Side-chain variation in a minibinder against an Acidilobus TNase-like domain

A helical surface that mixes methionine, leucine and aromatic side chains with arginines and amides poses a double chemical problem. A partner must cover the nonpolar groups closely, yet compensate any charged or polar group that it deprives of water. The TNase-like domain-containing protein from Acidilobus presents such a site, addressed here by a 69-residue helical minibinder.

Target sequence, possibly a single domain of the protein: MKKDREDSPEPPRGVIEVEGLAMNGLLKSFSVEDCGKPKGYQRIVAETIDGRVIKTGCLEPDAARREVMVMNLYLRQWSKFIVRQDSGR

Starting binder sequence: SSPAERRRIKRDFKLMATTVADKFLAMVGLSEDEANEIIEALFPKMVSLVMAGKASEAKGEKLVDDYLQ

Predicted complex (target, then binder):
Amino acid sequence: MKKDREDSPEPPRGVIEVEGLAMNGLLKSFSVEDCGKPKGYQRIVAETIDGRVIKTGCLEPDAARREVMVMNLYLRQWSKFIVRQDSGR
Amino acid sequence: SSPAERRRIKRDFKLMATTVADKFLAMVGLSEDEANEIIEALFPKMVSLVMAGKASEAKGEKLVDDYLQ
Repeated sequence: MKKDREDSPEPPRGVIEVEGLAMNGLLKSFSVEDCGKPKGYQRIVAETIDGRVIKTGCLEPDAARREVMVMNLYLRQWSKFIVRQDSGR
Repeated sequence: SSPAERRRIKRDFKLMATTVADKFLAMVGLSEDEANEIIEALFPKMVSLVMAGKASEAKGEKLVDDYLQ
């Protein structure tokens, strides 16, 4: 028996991938776009440093806002730190 | 650093980052710029806990609580 949604649903396709790429310094940028339907749902559109574009599945509005905060932290702060650690021998 | 240590550091930072994000998401009316400013202020402390092996959900919540006083 599954519990009432105490955990978030499984992340949409691509979310784990774009987070991992951001944490490893492999994303150049990301943006958010509306999915159109369901109304208010959004997705992450990420560009890798080698020019690939990855679009996630659609996220509920609150989940999208949370993901934007997490992606900003990963891209703006963490990725620079972890890349320095790997190269700062 | 070893591959295992790098995996731990990344895992622990993700735990801290998501904990902090969840706490701020519960705060009504926070703009993206305000959230980023707070995250930038907390970032050095998050890294310090991760590098010391002391990252946890409770520590992440405490960082937010301490910031808010």

All structures are computed, and each outcome expresses how a predictive model rates the variant's interface, with nothing measured.

In the starting model, the binder's first helix runs from target Met23 and Trp78 toward target Arg65 and Arg66, while its second helix meets target Leu73, Arg76, Gln77 and Phe81. Each step alters the running best, initially this design, and is judged against it.

Step 1. For the p.Leu25Asp + p.Glu32Tyr + p.Met46Val variant, predicted binding to the target deteriorates. In the starting design, binder Leu25 lies against target Arg65 and Arg66, binder Glu32 grazes target Val68 and Asn72, and binder Met46 rests on target Leu73. The variant cannot be placed reliably, so its contacts are unknown. Lost nonpolar packing is a plausible cause, but no single change can be blamed, and none is kept.

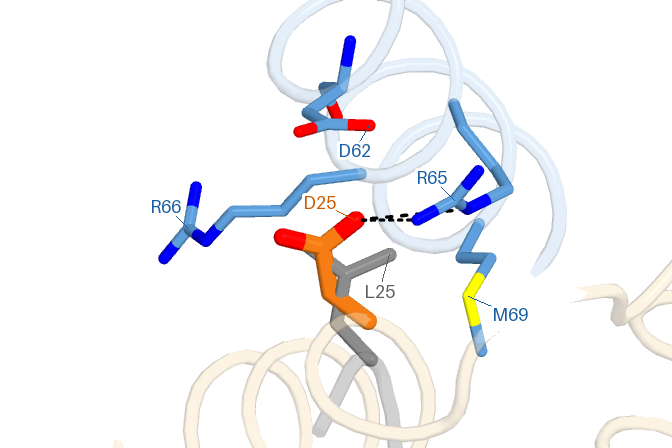
The p.Leu25Asp change, with the old side chain gray, the new one orange, and target Asp62, Arg65, Arg66 and Met69 blue. The close-ups each come from a single predicted structure, whose polar contacts are dashed; the text goes by what most predictions agree on, which may be fewer bonds.

Step 2. p.Phe13Leu: essentially no change in predicted binding. From the first helix, the phenylalanine ring touches target Leu73, Tyr74 and Trp78, whereas leucine keeps only Trp78. The salt bridge from binder Arg6 to target Asp86 also disappears. A smaller hydrophobe apparently suffices, although the contacts do not explain why these losses cost so little. The running best retains Phe13.

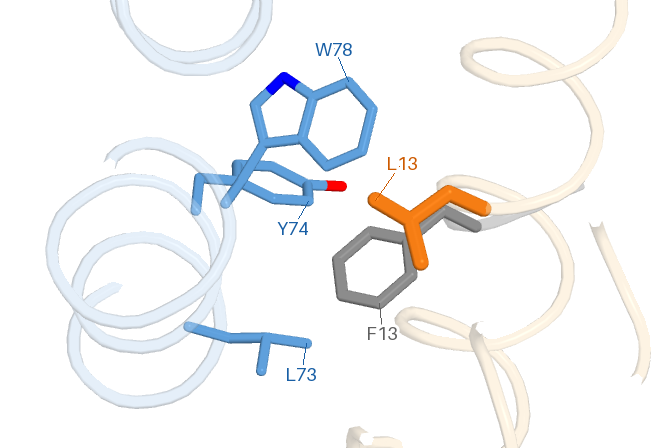
The p.Phe13Leu change beside target Leu73, Tyr74 and Trp78.

Step 3. It seems that p.Asn36Lys, when placed in the running best, is unfavorable to predicted binding. The asparagine, on the binder's second helix, only brushes target Asn72 and Arg76, and the lysine variant has no dependable docked arrangement. A positive charge near that arginine may be repelled. The change is discarded.

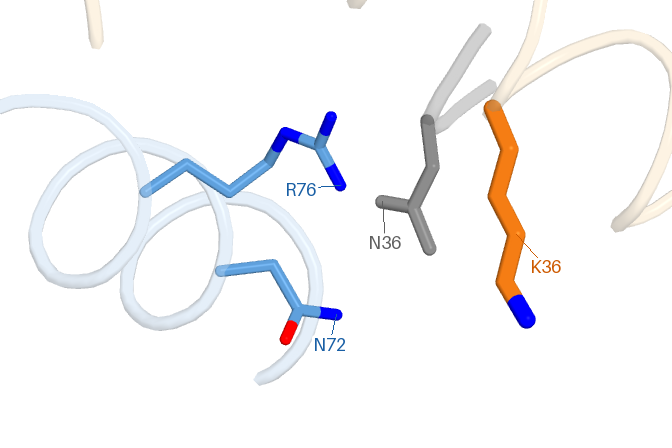
The p.Asn36Lys change near target Asn72 and Arg76.

Step 4. For the p.Phe43Trp variant, binding is expected to deteriorate. Binder Phe43, on the second helix, sits against target Gln77 and Trp78, but with tryptophan the binder's placement becomes uncertain. Since both side chains are aromatic, the larger indole may simply fit the available space poorly. Phenylalanine stays.

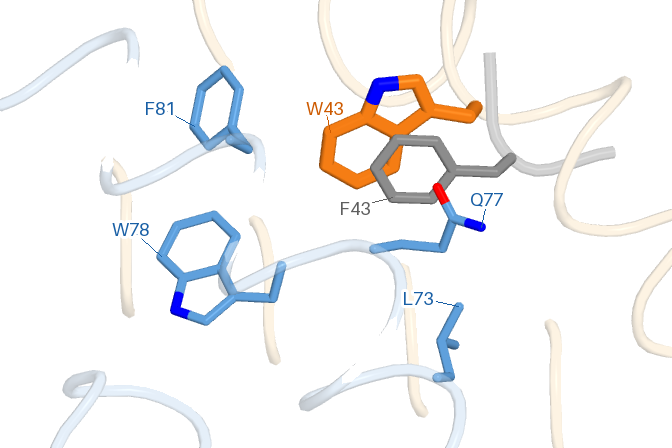
The p.Phe43Trp change among target Leu73, Gln77, Trp78 and Phe81.

Step 5. p.Asn36Tyr: no appreciable change in modelled binding. Asparagine's marginal contact with target Asn72 and Arg76 gives way to equally marginal contact with target Met69 and Asn72. The ring seems to be accommodated without burying much surface, and it is not adopted.

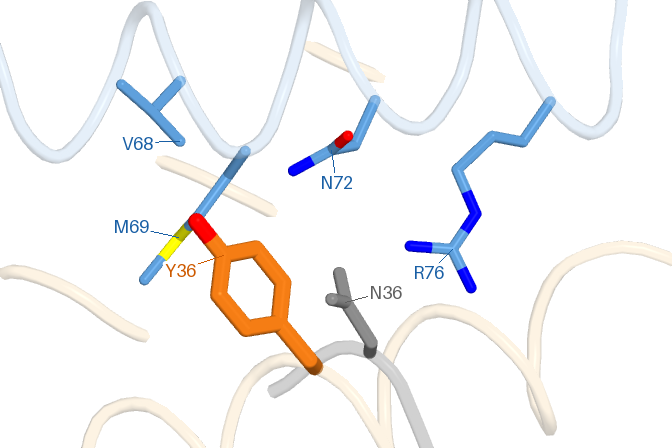
The p.Asn36Tyr change with target Val68, Met69, Asn72 and Arg76.

Step 6. It seems that p.Asn36Glu is inconsequential for predicted binding. Where asparagine skims the target, glutamate makes no persistent contact, even with the oppositely charged target Arg76. Elsewhere, binder Ile9, Phe13 and Phe43 leave target Trp78, while the two phenylalanines pick up target Gln77 and Arg76, respectively. These shifts may offset one another, and the starting design remains the running best.

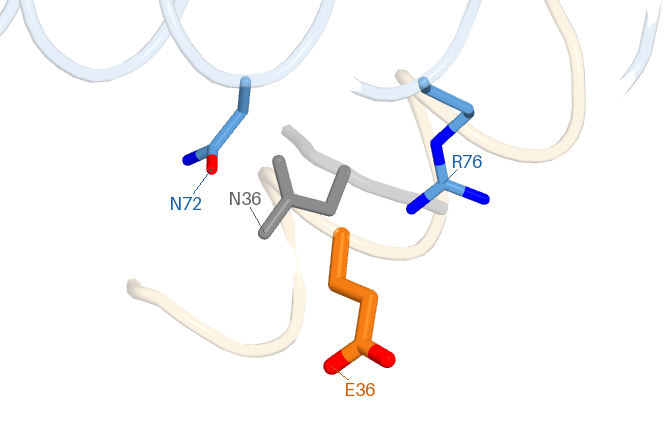
The p.Asn36Glu change near target Asn72 and Arg76.

Step 7. For the p.Asn36Gln variant, predicted binding improves greatly. Unlike the loosely engaged asparagine, glutamine hydrogen-bonds to the backbone of target Met69 and lies against both that residue and target Asn72. Binder Glu32 also gains packing and a salt bridge with target Arg65. The likely explanation combines reach with chemistry: asparagine has the same amide but is a methylene shorter, while glutamate has the length but cannot donate a hydrogen bond. Lysine and tyrosine carry donors on quite differently shaped side chains. This variant becomes the running best.

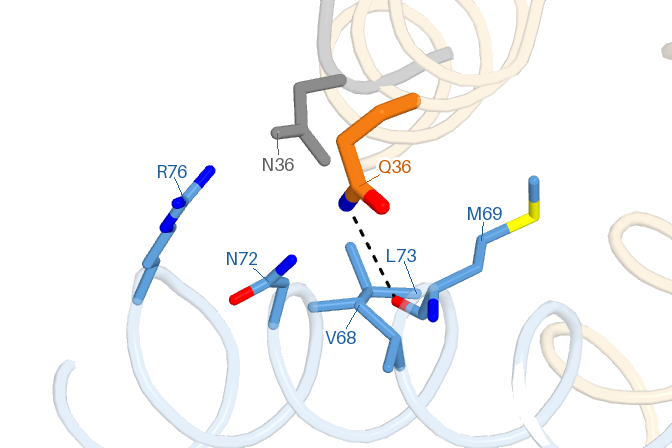
The p.Asn36Gln change with target Val68, Met69, Asn72, Leu73 and Arg76.

Step 8. p.Glu32Asp: about the same computed binding. At this second-helix position, aspartate loses glutamate's packing against target Arg65 but preserves the salt bridge. The charge pairing may therefore matter more than side-chain length. The running best keeps Glu32.

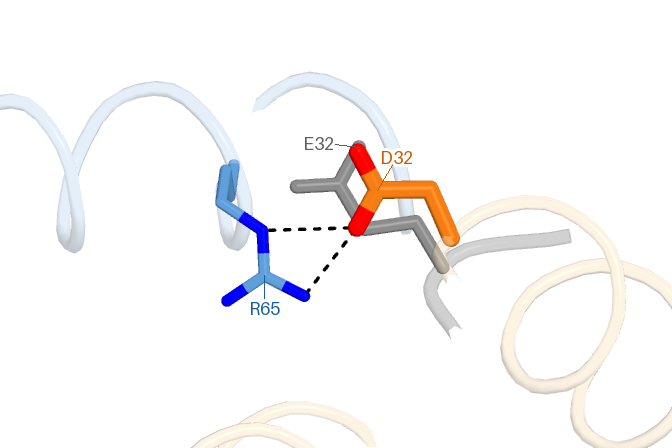
The p.Glu32Asp change beside target Arg65.

Step 9. It seems that p.Phe13Ser + p.Lys14Ile + p.Ala17Gly, when placed in the running best, is highly unfavorable to predicted binding. Beforehand, binder Phe13 contacts target Leu73, Tyr74 and Trp78, binder Lys14 pairs with target Glu19, and binder Ala17 lightly touches target Leu73 and Tyr74. No trustworthy complex emerges afterward. The set removes a ring and a charge, and glycine may destabilize the first helix, but these effects cannot be separated. All three changes are dropped.

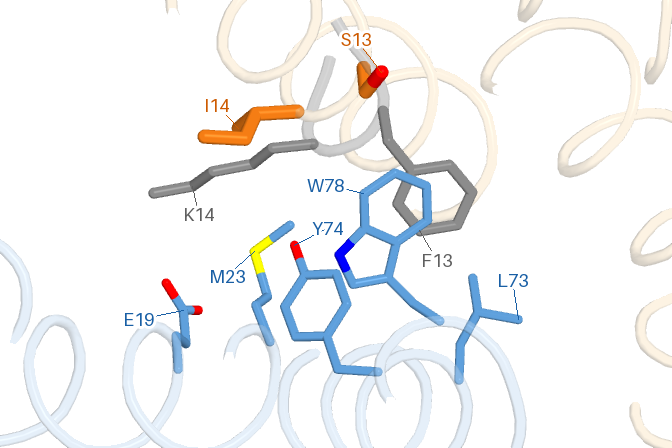
The p.Lys14Ile and p.Phe13Ser changes, laid onto the earlier design's pose, with target Glu19, Met23, Leu73, Tyr74 and Trp78.

Step 10. For the p.Val47Leu variant, binding is predicted to improve. Both side chains meet target Phe81 from the second helix, and binder Glu40 gains packing against target Arg76 and Gln77. The longer leucine may cover the ring more fully, or its greater helical preference may help seat this part of the binder. Leu47 joins Gln36 in the running best.

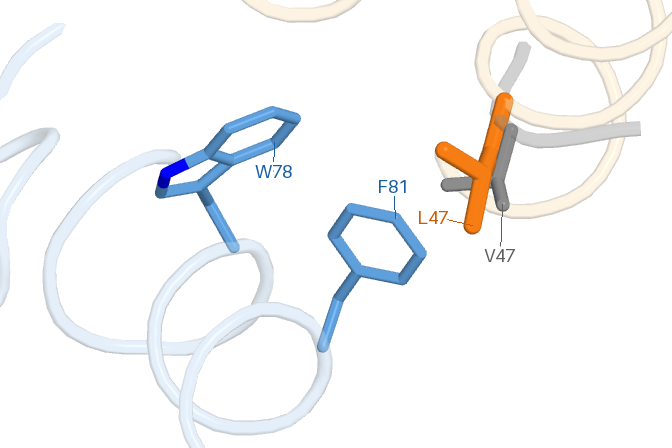
The p.Val47Leu change beside target Trp78 and Phe81.

Step 11. p.Phe43Asp: a far worse binder in prediction. In the running best, the phenylalanine nestles among target Leu73, Gln77 and Trp78, whereas the aspartate variant finds no well-defined position on the target. A short carboxylate presumably leaves this largely nonpolar patch unfilled and is costly to remove from water. The change is rejected.

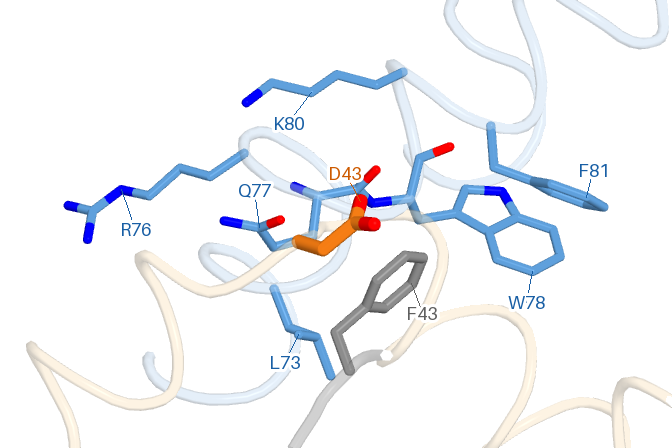
The p.Phe43Asp change, laid onto the earlier design's pose, with target Leu73, Arg76, Gln77, Trp78, Lys80 and Phe81.

Step 12. It seems that p.Glu32Asp, now in the running best carrying Leu47, is again inconsequential for modelled binding. The salt bridge to target Arg65 survives without the accompanying packing, and binder Phe24 loses its packing against target Met69. Neither loss appears costly, but the change is not carried forward.

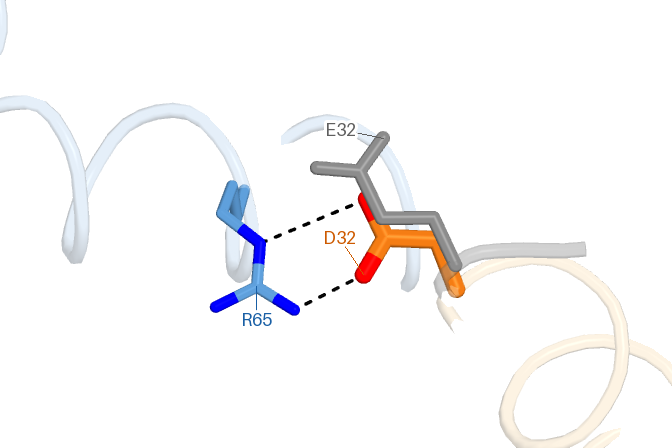
The p.Glu32Asp change with target Arg65.

Step 13. For the p.Lys10Ala variant, computed binding deteriorates. The lysine extends from the first helix along target Met23 and Trp78 and hydrogen-bonds to target Asn24, while alanine reaches only Met23. Lysine probably contributes through both its hydrocarbon stem and its polar tip, and it is retained.

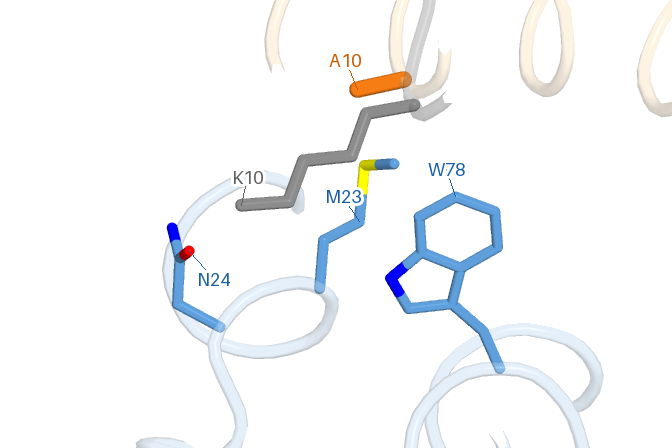
The p.Lys10Ala change near target Met23, Asn24 and Trp78.

Step 14. p.Ile39Phe: little or no change in predicted binding. On the second helix, the ring keeps isoleucine's contacts with target Met69 and Leu73 and adds target Val70. Binder Phe13 and Glu40 gain target Met23 and Leu73, respectively, but binder Ala21 loses target Met69. The extra bulk seems to redistribute packing without improving it, so isoleucine remains.

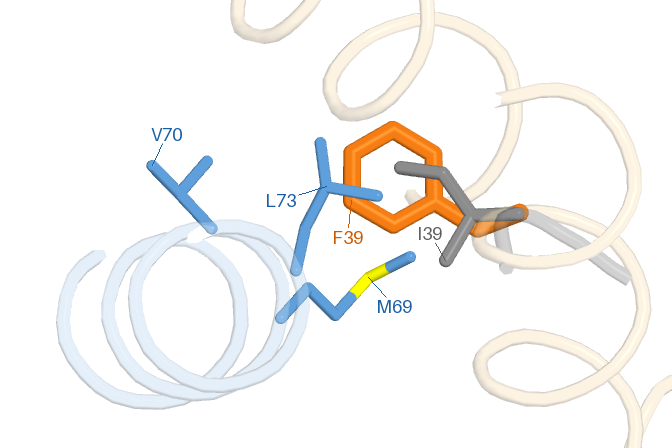
The p.Ile39Phe change among target Met69, Val70 and Leu73.

Step 15. It seems that p.Phe43Arg is strongly unfavorable to predicted binding. The ring that meets target Leu73, Gln77 and Trp78 is removed, and the resulting complex is too uncertain to describe. Taken with the aspartate and tryptophan variants, this suggests a site suited to a nonpolar group of about phenylalanine's size and to neither charge. The running best stands.

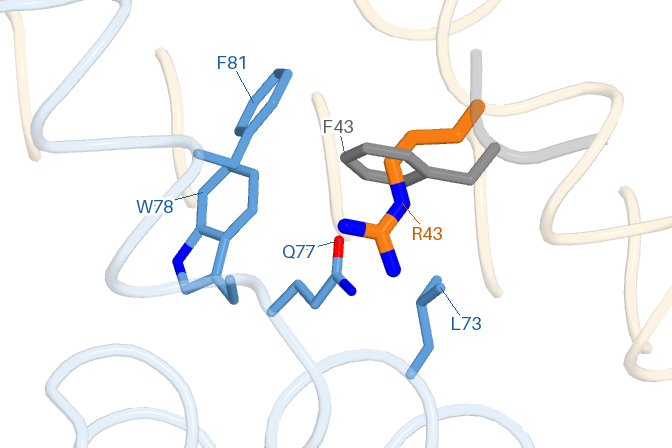
The p.Phe43Arg change among target Leu73, Gln77, Trp78 and Phe81.

Step 16. For the p.Leu25Tyr variant, binding is expected to deteriorate sharply. Leucine, on the first helix, fits against target Arg65, Arg66 and Met69, while tyrosine instead touches and hydrogen-bonds to target Asp62. The long, rigid ring probably cannot occupy leucine's niche, and its new hydrogen bond appears to be poor compensation. Leucine is kept.

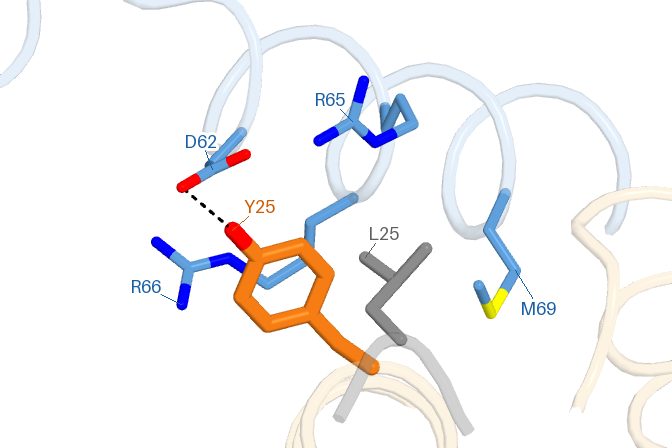
The p.Leu25Tyr change with target Asp62, Arg65, Arg66 and Met69.

Step 17. p.Phe24Leu + p.Glu32Asp + p.Ala35Gly: a better binder in prediction. Binder Phe24 on the first helix and Ala35 on the second both press against target Met69, which their smaller replacements scarcely reach. Binder Asp32 maintains the salt bridge to target Arg65 without glutamate's packing. Because p.Glu32Asp alone is neutral, the gain presumably involves the other changes or the combination, though the contacts do not explain it. All three are carried forward.

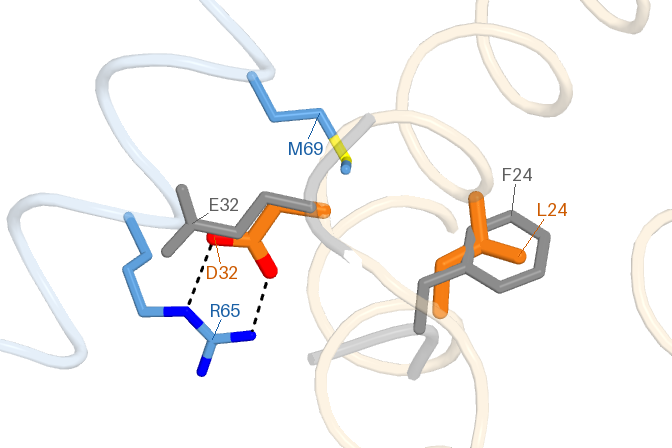
The p.Glu32Asp and p.Phe24Leu changes with target Arg65 and Met69.

The best design overall is p.Phe24Leu + p.Glu32Asp + p.Ala35Gly + p.Asn36Gln + p.Val47Leu. Its interface is modelled with confidence, and its predicted binding ranks far above that of the starting design.

Final binder sequence: SSPAERRRIKRDFKLMATTVADKLLAMVGLSDDEGQEIIEALFPKMLSLVMAGKASEAKGEKLVDDYLQ

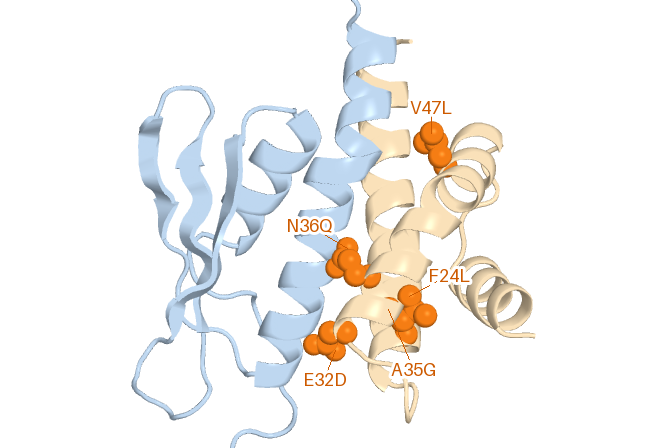
The whole final complex, with the target pale blue, the binder pale orange, and side chains that differ from the start as orange spheres.

Against this target, the predictions favor closely fitted nonpolar side chains along target Met69, Leu73, Trp78 and Phe81. Binder position 43 favors phenylalanine, position 47 prefers leucine to valine, and position 25 suits a leucine set between target Arg65, Arg66 and Met69. Binder positions 13 and 39 are more permissive, each accepting an aliphatic or an aromatic hydrophobe. Among polar groups, the clearest preferences are binder Gln36, which reaches the backbone of target Met69, and binder Lys10, which spans target Met23, Asn24 and Trp78. Either acid at binder position 32 can pair with target Arg65. Binder Lys14, Asp22 and Glu40 form modelled salt bridges with target Glu19, Arg66 and Arg76, respectively, although no variant isolates their value.

The predictions disfavor charge or a larger ring at binder position 43, tyrosine at 25, lysine at 36, truncation at 10, and the joint removal of Phe13, Lys14 and Ala17. Overall, they favor a match of length, shape and hydrogen-bonding character over added bulk.